# Side-chain replacements in a nanobody against a DUF4279 protein

The target was a DUF4279 domain-containing protein from Verrucomicrobiaceae: MPTHTAYIYFGIQGDFDPYEFANRIKLSPDECVAKRANNPDHQIPKASLLRYAQVETFSDLIDIYELAERSIDILEPHLDSLISAIRDYDADPIFQVVLYYPVSEDISTPAFGFSKRVVSIIASTGASIDIDTYRL

The starting binder was a 119-residue nanobody: QVKLEESGGGLVQAGRSLRLSCAASEHNFHIGLMGWFRQAPGKERESVAVILIISGGTSYADSVKGRFTISRDNAKKTLYLQMNSLKPEDTAVYYCAAFFSGKYRSVSWGQGTQVTVSS

Predicted structure:
């Protein structure tokens, strides 16, 4: 049976050129997709999208505190330019947490939370936090 | 919502190999994880193998490690499961699934393909 899987990324979307956005902050995105680039006929995606600082783990003992620290460590050197780009492009930022865990009553849910540092940095970007959980 | 169509199932002798394919239409690019799941009669659906789409990281059920390999052809939007050294206990309906994250989160499941392994 697969163990727990989790990943975290900093997501950005909006009606702008995502390549110009990426060039502004000088950080390579983990995913960069222009509006309508995947399926122009069905207008997919409906907005330009970037993922930054994606980190992941496969573990019986997932620690979201530590996973979030890893993501923020990647963002922090670029934080000033990131904040500026989000403002200038009217972007919609989101700090995304995704967790997949096995269907079992015998398995505890993962440790879940964010340090003061992580919360402060997320807040400085104006990002919302979204958490998806799936039972596999 | 993406539509998933499995193929490649069938009847096969123990010790032989089979490759499953899952074709995906891409209506939503927020796919975070795809995987293969299986359900034997009278049992709950179980995870067999998963792949994280951006990184390519994989995880397998202990019962299939070393025998099964999950892979994805990014250009064709196709997920594969290579099943080697098949055993009768691998007999099940195999499902492909795609897990979307973020604002428009959802899960899409295929209709399933039967794999039957005879002794």
């Amino acid at each position: 049976m697969p163990t727990h899987t989790a990943y975290i990324y900093f997501g950005i979307q909006g009606d702008f050129d995502p390549y110009e956005f990426a060039n502004r902050i000088k950080l390579s995105p983990d995913e960069c997709v222009a509006k309508r680039a995947n399926n122009p006929d069905h207008q997919i995606p409906k907005a330009s999208l970037l993922r930054y600082a994606q980190v992941e783990t496969f573990s019986d003992l997932i620690d979201i505190y530590e996973l979030a620290e890893r993501s923020i460590d990647i963002l922090e050197p670029h934080l000033d330019s990131l904040i500026s780009a989000i403002r200038d492009y009217d972007a919609d930022p989101i700090f995304q947490v995704v967790l997949y865990y096995p269907v079992s009553e015998d398995i505890s849910t993962p440790a879940f939370g964010f340090s003061k540092r992580v919360v402060s940095i997320i807040a400085s970007t104006g990002a919302s936090i979204d958490i998806d959980t799936y039972r596999l | 919502q993406v539509k998933l169509e499995e193929s490649g199932g069938g009847l096969v002798q123990a010790g032989r190999s089979l490759r499953l394919s899952c074709a995906a239409s891409e209506h939503n690019f927020h796919i975070g994880l795809m995987g293969w799941f299986r359900q034997a009669p009278g049992k709950e659906r179980e995870s067999v193998a998963v792949i994280l789409i951006i990184s390519g990281g994989t995880s397998y059920a202990d019962s299939v490690k070393g025998r099964f390999t999950i892979s994805r052809d990014n250009a064709k939007k196709t997920l594969y499961l290579q099943m080697n050294s098949l055993k009768p206990e691998d007999t099940a309906v195999y499902y492909c699934a795609a897990f979307f994250s973020g604002k428009y989160r959802s899960v899409s499941w295929g209709q399933g393909t039967q794999v039957t392994v005879s002794s």

The site lay mostly on target strands, with aromatic residues (Y7, F58, Y100, Y134) among charged ones (E31, R51, E56, D132). Numbering is sequential along each chain and follows no antibody scheme. Every structure and binding outcome here came from computation rather than experiment.

## 1. L33F and R105K

Binder L33 in CDR1 rested against target Y100, and R105 in CDR3 formed a salt bridge with target D132. Together, L33F and R105K left a weaker predicted binder. No reliable pose emerged, and neither replacement could be singled out.

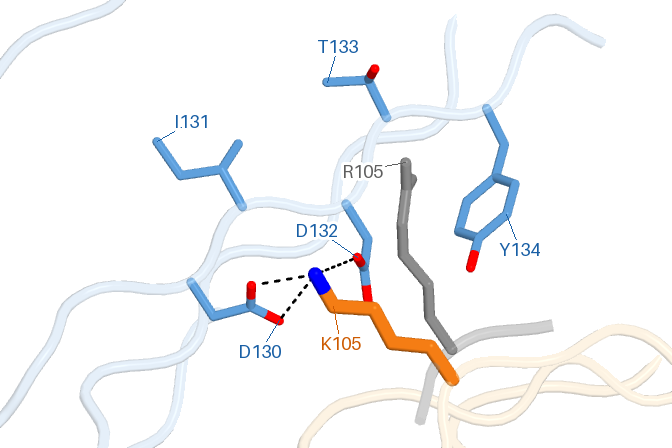
R105K near target D130, D132 and Y134, with the old side chain gray, the new one orange and target residues blue. These views use one predicted model apiece and draw its polar contacts as dashes; the text goes by what most predictions agree on, which may be fewer bonds.

## 2. L52N

Binder L52 in CDR2 lay against target T5, Y7, E56 and F58. The L52N candidate was predicted to bind less tightly than the working design, still the starting sequence. It could not be placed with confidence; a polar amide probably suited this partly aromatic patch poorly.

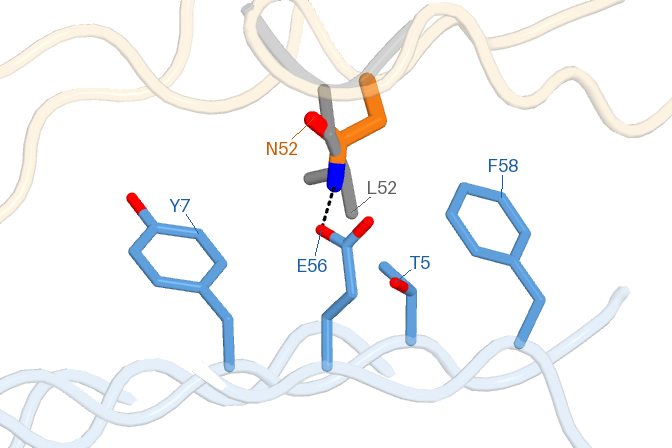
L52N beside target T5, Y7, E56 and F58.

## 3. L33M and V50M

Binder L33 contacted target Y100, while V50 in CDR2 grazed target F58. In the modelled complex, L33M with V50M was roughly affinity-neutral and was not kept. M33 still met target Y100, and M50 reached target L136, while contacts elsewhere came and went. Flexible, hydrophobic methionine seemed an adequate substitute.

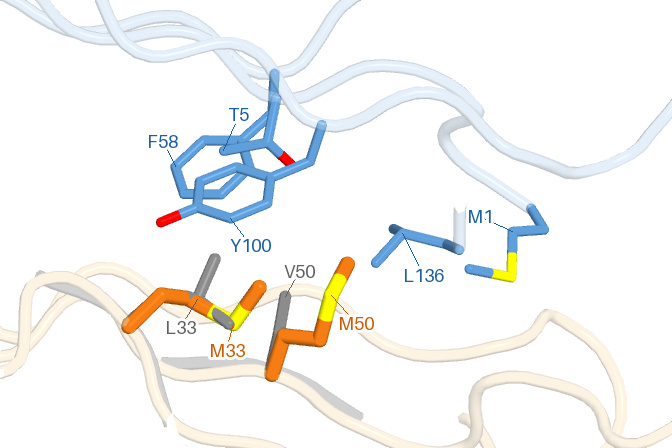
L33M and V50M with target F58, Y100 and L136.

## 4. L33V

L33V shortened the binder side chain facing target Y100. The model suggested lower affinity than before and gave no dependable pose. Valine may have lacked the reach that leucine and methionine shared.

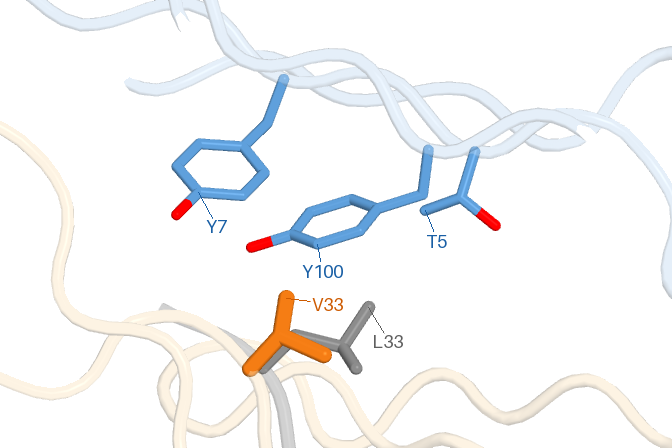
L33V near target T5, Y7 and Y100.

## 5. F29S

Binder F29 in CDR1 only brushed target N38. F29S left an about equally good predicted binder and was not retained. Serine made no lasting contact, although binder R105 gained a salt bridge to target D130. The ring had apparently contributed little.

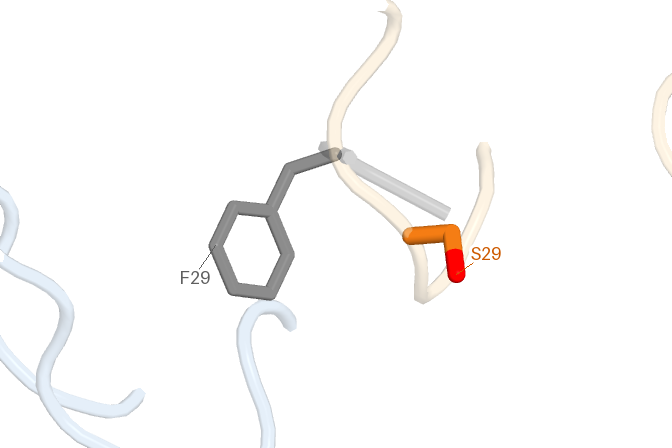
F29S, with the old binder laid onto the new pose and no target residue near enough to draw.

## 6. S101E

Binder S101 in CDR3 lightly touched target Y7, Y9, R51, V98, D132 and Y134. The S101E candidate was predicted to bind far more tightly and became the working design.

Glutamate packed against and hydrogen-bonded to target Y7 and Y9, and formed a salt bridge with target R51. Its length and negative charge probably let it engage these donors together, outweighing lost framework contacts with target M1 and P2.

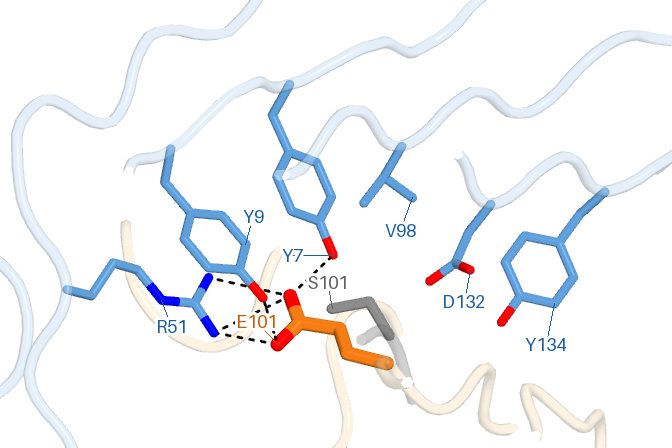
S101E among target Y7, Y9, R51 and V98.

## 7. N28D and L52F

Binder N28 in CDR1 leaned on target I44, and L52 on target Y7, E56 and F58. N28D with L52F was computed to reduce affinity. D28 kept its contact, F52 traded target F58 for T5, and binder E26 lost a hydrogen bond to target N39. The bulkier ring may have fitted poorly, though the added charge could also have mattered.

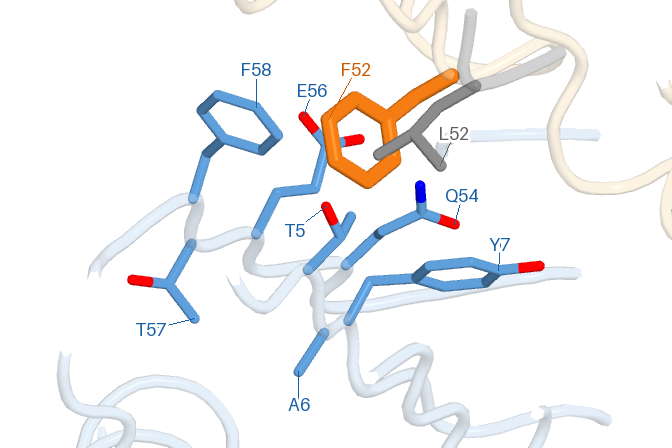
L52F beside target T5, Y7, E56 and F58.

## 8. T58S and R105K

Binder T58 in CDR2 skimmed target F58, while R105 lay against target D132 and Y134. The model suggested that T58S with R105K left affinity about where it was, and neither was kept. S58 stayed peripheral; K105 preserved the packing and formed a salt bridge with target D132. Lysine thus seemed acceptable, casting suspicion on L33F in candidate 1.

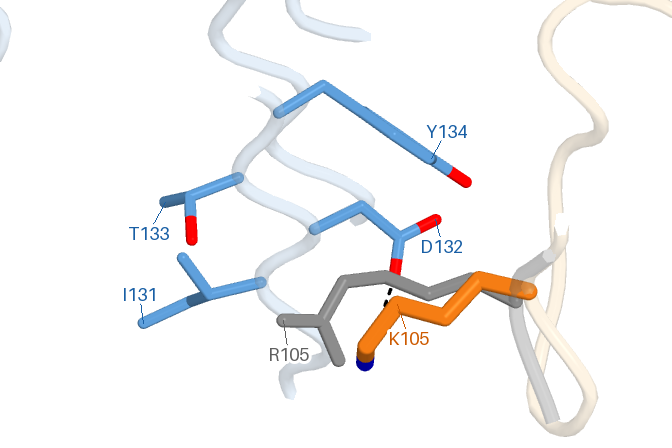
R105K with target D132 and Y134.

## 9. S55A

Binder S55 in CDR2 hydrogen-bonded to target E56. S55A left a far weaker predicted binder. Alanine merely brushed target Q54 and E56. Since only a hydroxyl had been removed, the lost bond to the carboxylate was the likely cause.

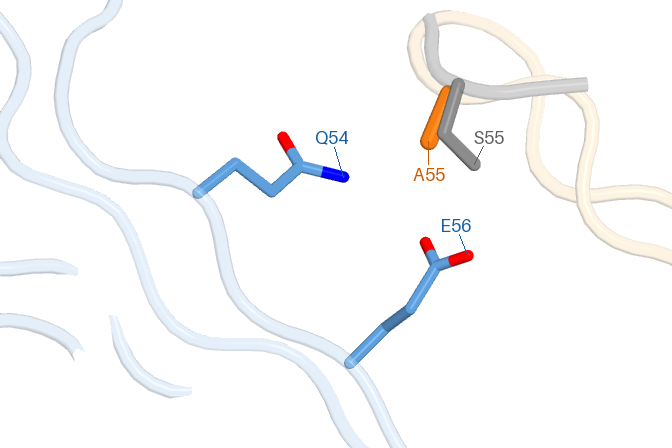
S55A next to target Q54 and E56.

## 10. E101S and R105P

Binder E101 engaged target Y7, Y9 and R51, and R105 touched target D132 and Y134. The candidate with E101S and R105P was predicted to bind far less tightly than the working design. S101 retained only a hydrogen bond to target Y7, and P105 only packing against target D132. Losing the carboxylate probably mattered, and proline may also have constrained the loop.

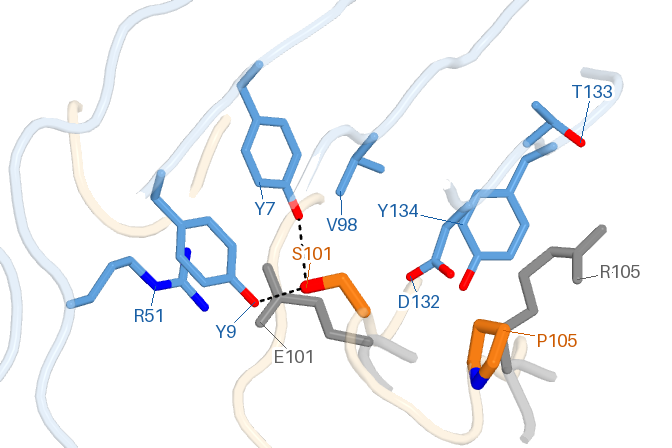
E101S and R105P with target Y7, Y9, R51 and D132.

## 11. G32P and I54L

Binder G32 in CDR1 grazed target Y7 and Y100; I54 in CDR2 rested on target D30, E31 and R51. In the modelled complex, G32P with I54L sharply reduced affinity. P32 pressed against target Y7, L54 lost target D30, and binder E26 lost its bond to target N39. Either a stiffened backbone or altered side-chain branching could have been responsible.

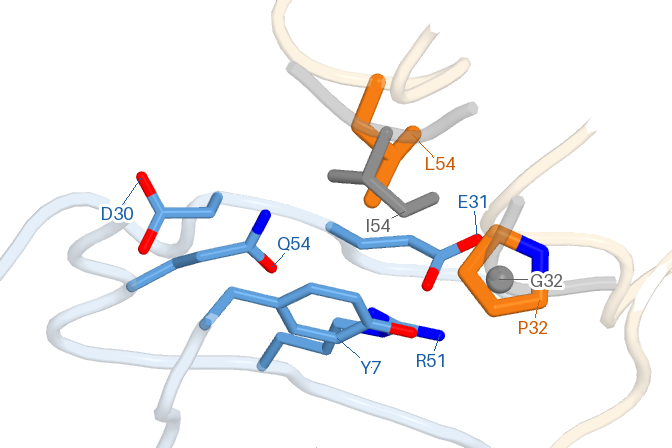
G32P and I54L near target Y7, D30, E31 and R51.

## 12. L52S

L52S put a small polar residue where binder leucine had met target Y7, E56 and F58. The model suggested much lower affinity and yielded no trustworthy pose. As with asparagine, lost hydrophobic packing was the likely explanation.

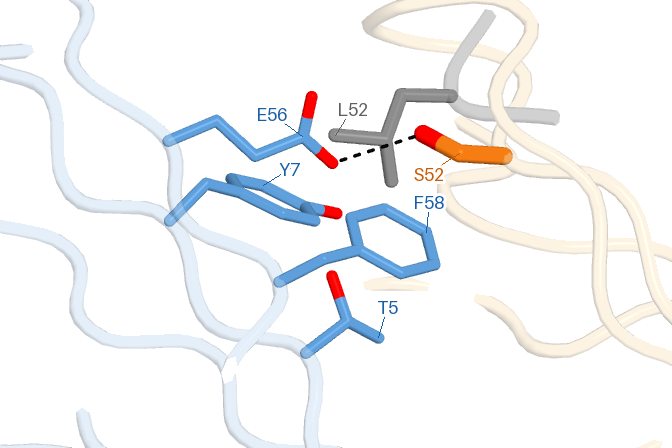
L52S beside target T5, Y7, E56 and F58.

## 13. I54V and S106G

Binder I54 contacted target D30, E31 and R51, while S106 in CDR3 scarcely reached target Y134. I54V with S106G left a stronger predicted binder, which became the working design.

V54 kept the same partners, and the G106 backbone hydrogen-bonded to target Y134, although binder H30 lost contact with target E31. Glycine's flexibility may have let the loop settle closer, but neither replacement was tested alone.

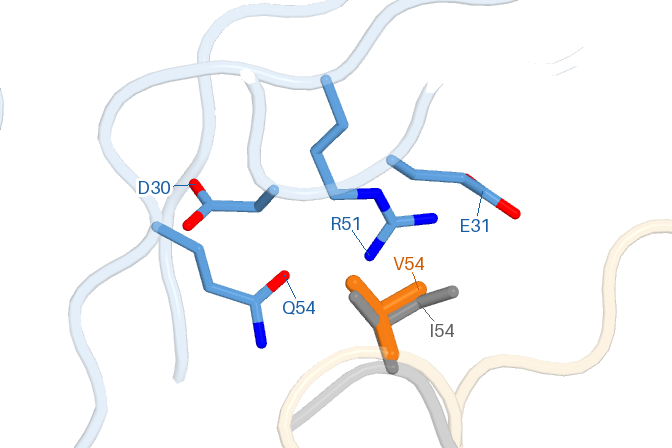
I54V with target D30, E31, R51 and Q54.

## 14. F100W and E101S

Binder F100 in CDR3 made a backbone hydrogen bond to target Y134, and E101 held target Y7, Y9 and R51. The candidate with F100W and E101S was predicted to bind far less tightly. W100 kept the backbone bond, whereas S101 bonded only to target Y9. New bonds from binder H30 to target E31 and R51 apparently could not make up for glutamate, though tryptophan may have carried its own cost.

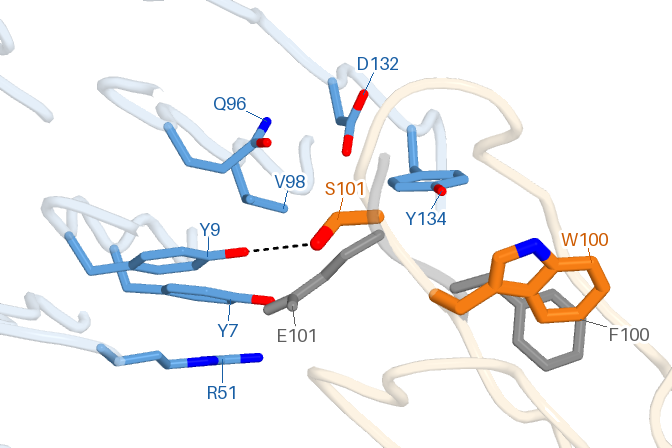
F100W and E101S among target Y7, Y9, R51 and Y134.

## 15. E101T and R105G

Binder E101 bonded to target Y7, Y9 and R51, while R105 formed salt bridges with target D130 and D132. E101T with R105G was computed to reduce affinity greatly. T101 packed only against target V98, and G105 hardly touched target Y134. Removing both complementary charges probably explained the drop.

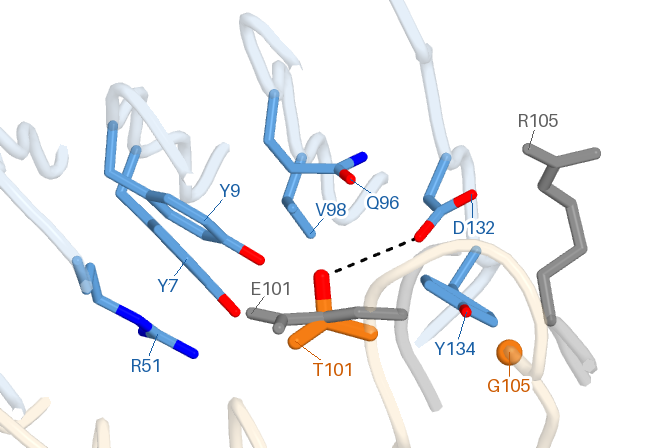
E101T and R105G with target R51, V98, D132 and Y134.

## 16. F29P and K103E

Neither binder F29 in CDR1 nor K103 in CDR3 had a persistent target contact. The model suggested that F29P with K103E left affinity higher than before, and both entered the working design.

P29 nestled against target N38, I44, P45 and L49, while E103 still had no steady partner. Proline's compact ring plausibly suited this largely nonpolar patch, although a longer-range effect of the charge reversal could not be excluded.

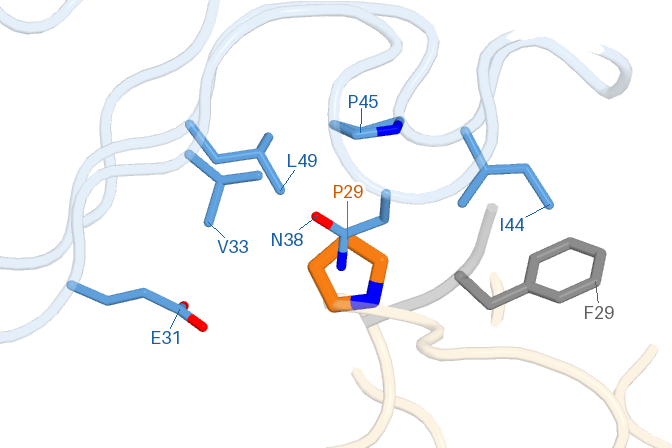
F29P near target N38, I44, P45 and L49, with the old binder laid onto the new pose.

## 17. T58Y and G106I

Binder T58 brushed target F58, and the G106 backbone bonded to target Y134. T58Y with G106I left a far weaker predicted binder. Both contacts persisted, so they did not explain the result; strain from the added bulk was one possibility.

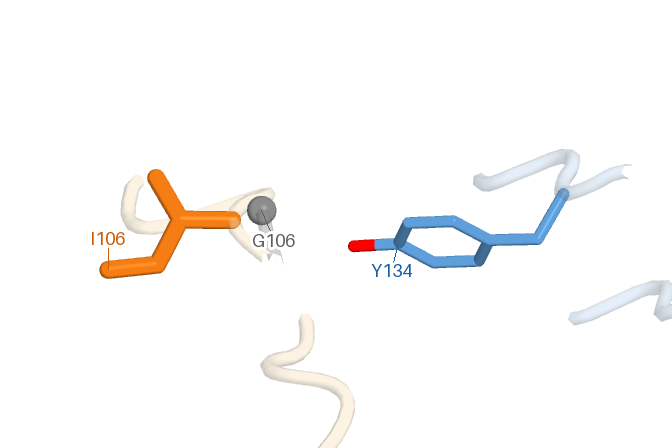
G106I beside target Y134.

## What the target favored

Candidate 16 was the best overall, carrying F29P, I54V, S101E, K103E and S106G. Its predicted binding was far better than that of the start, and its interface was modelled with confidence.

Its sequence was: QVKLEESGGGLVQAGRSLRLSCAASEHNPHIGLMGWFRQAPGKERESVAVILIVSGGTSYADSVKGRFTISRDNAKKTLYLQMNSLKPEDTAVYYCAAFFEGEYRGVSWGQGTQVTVSS

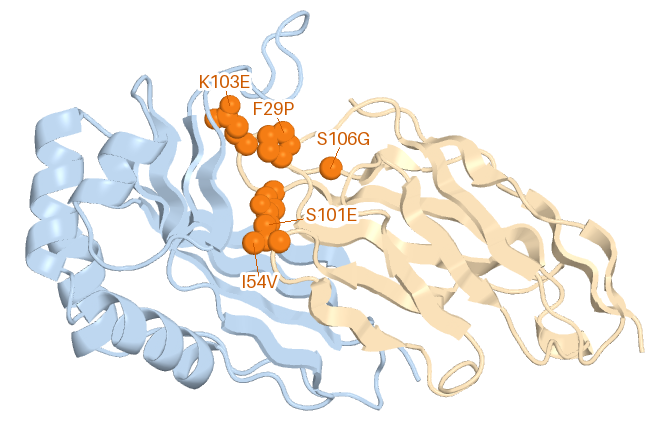
The whole final complex, with the target pale blue, the binder pale orange and side chains differing from the start as orange spheres.

The predictions most clearly favored two polar anchors on the binder: glutamate at 101, facing target Y7, Y9 and R51, and a serine hydroxyl at 55, facing target E56. They also favored leucine at 52, against target Y7 and F58, and leucine or methionine at 33, against target Y100. A positive side chain at 105 appeared to suit target D132. Binder F37, F99 and V107 supplied hydrophobic contact around target Y100, Y134 and L136 but were never varied.

Proline at binder position 29, valine at 54 and glycine at 106 were favored only within paired replacements. The predictions argued against losing either polar anchor, making 52 small and polar, or shortening 33. Less certainly, they disfavored phenylalanine at 33 or 52, G32P with I54L, and added bulk at 58 and 106 together.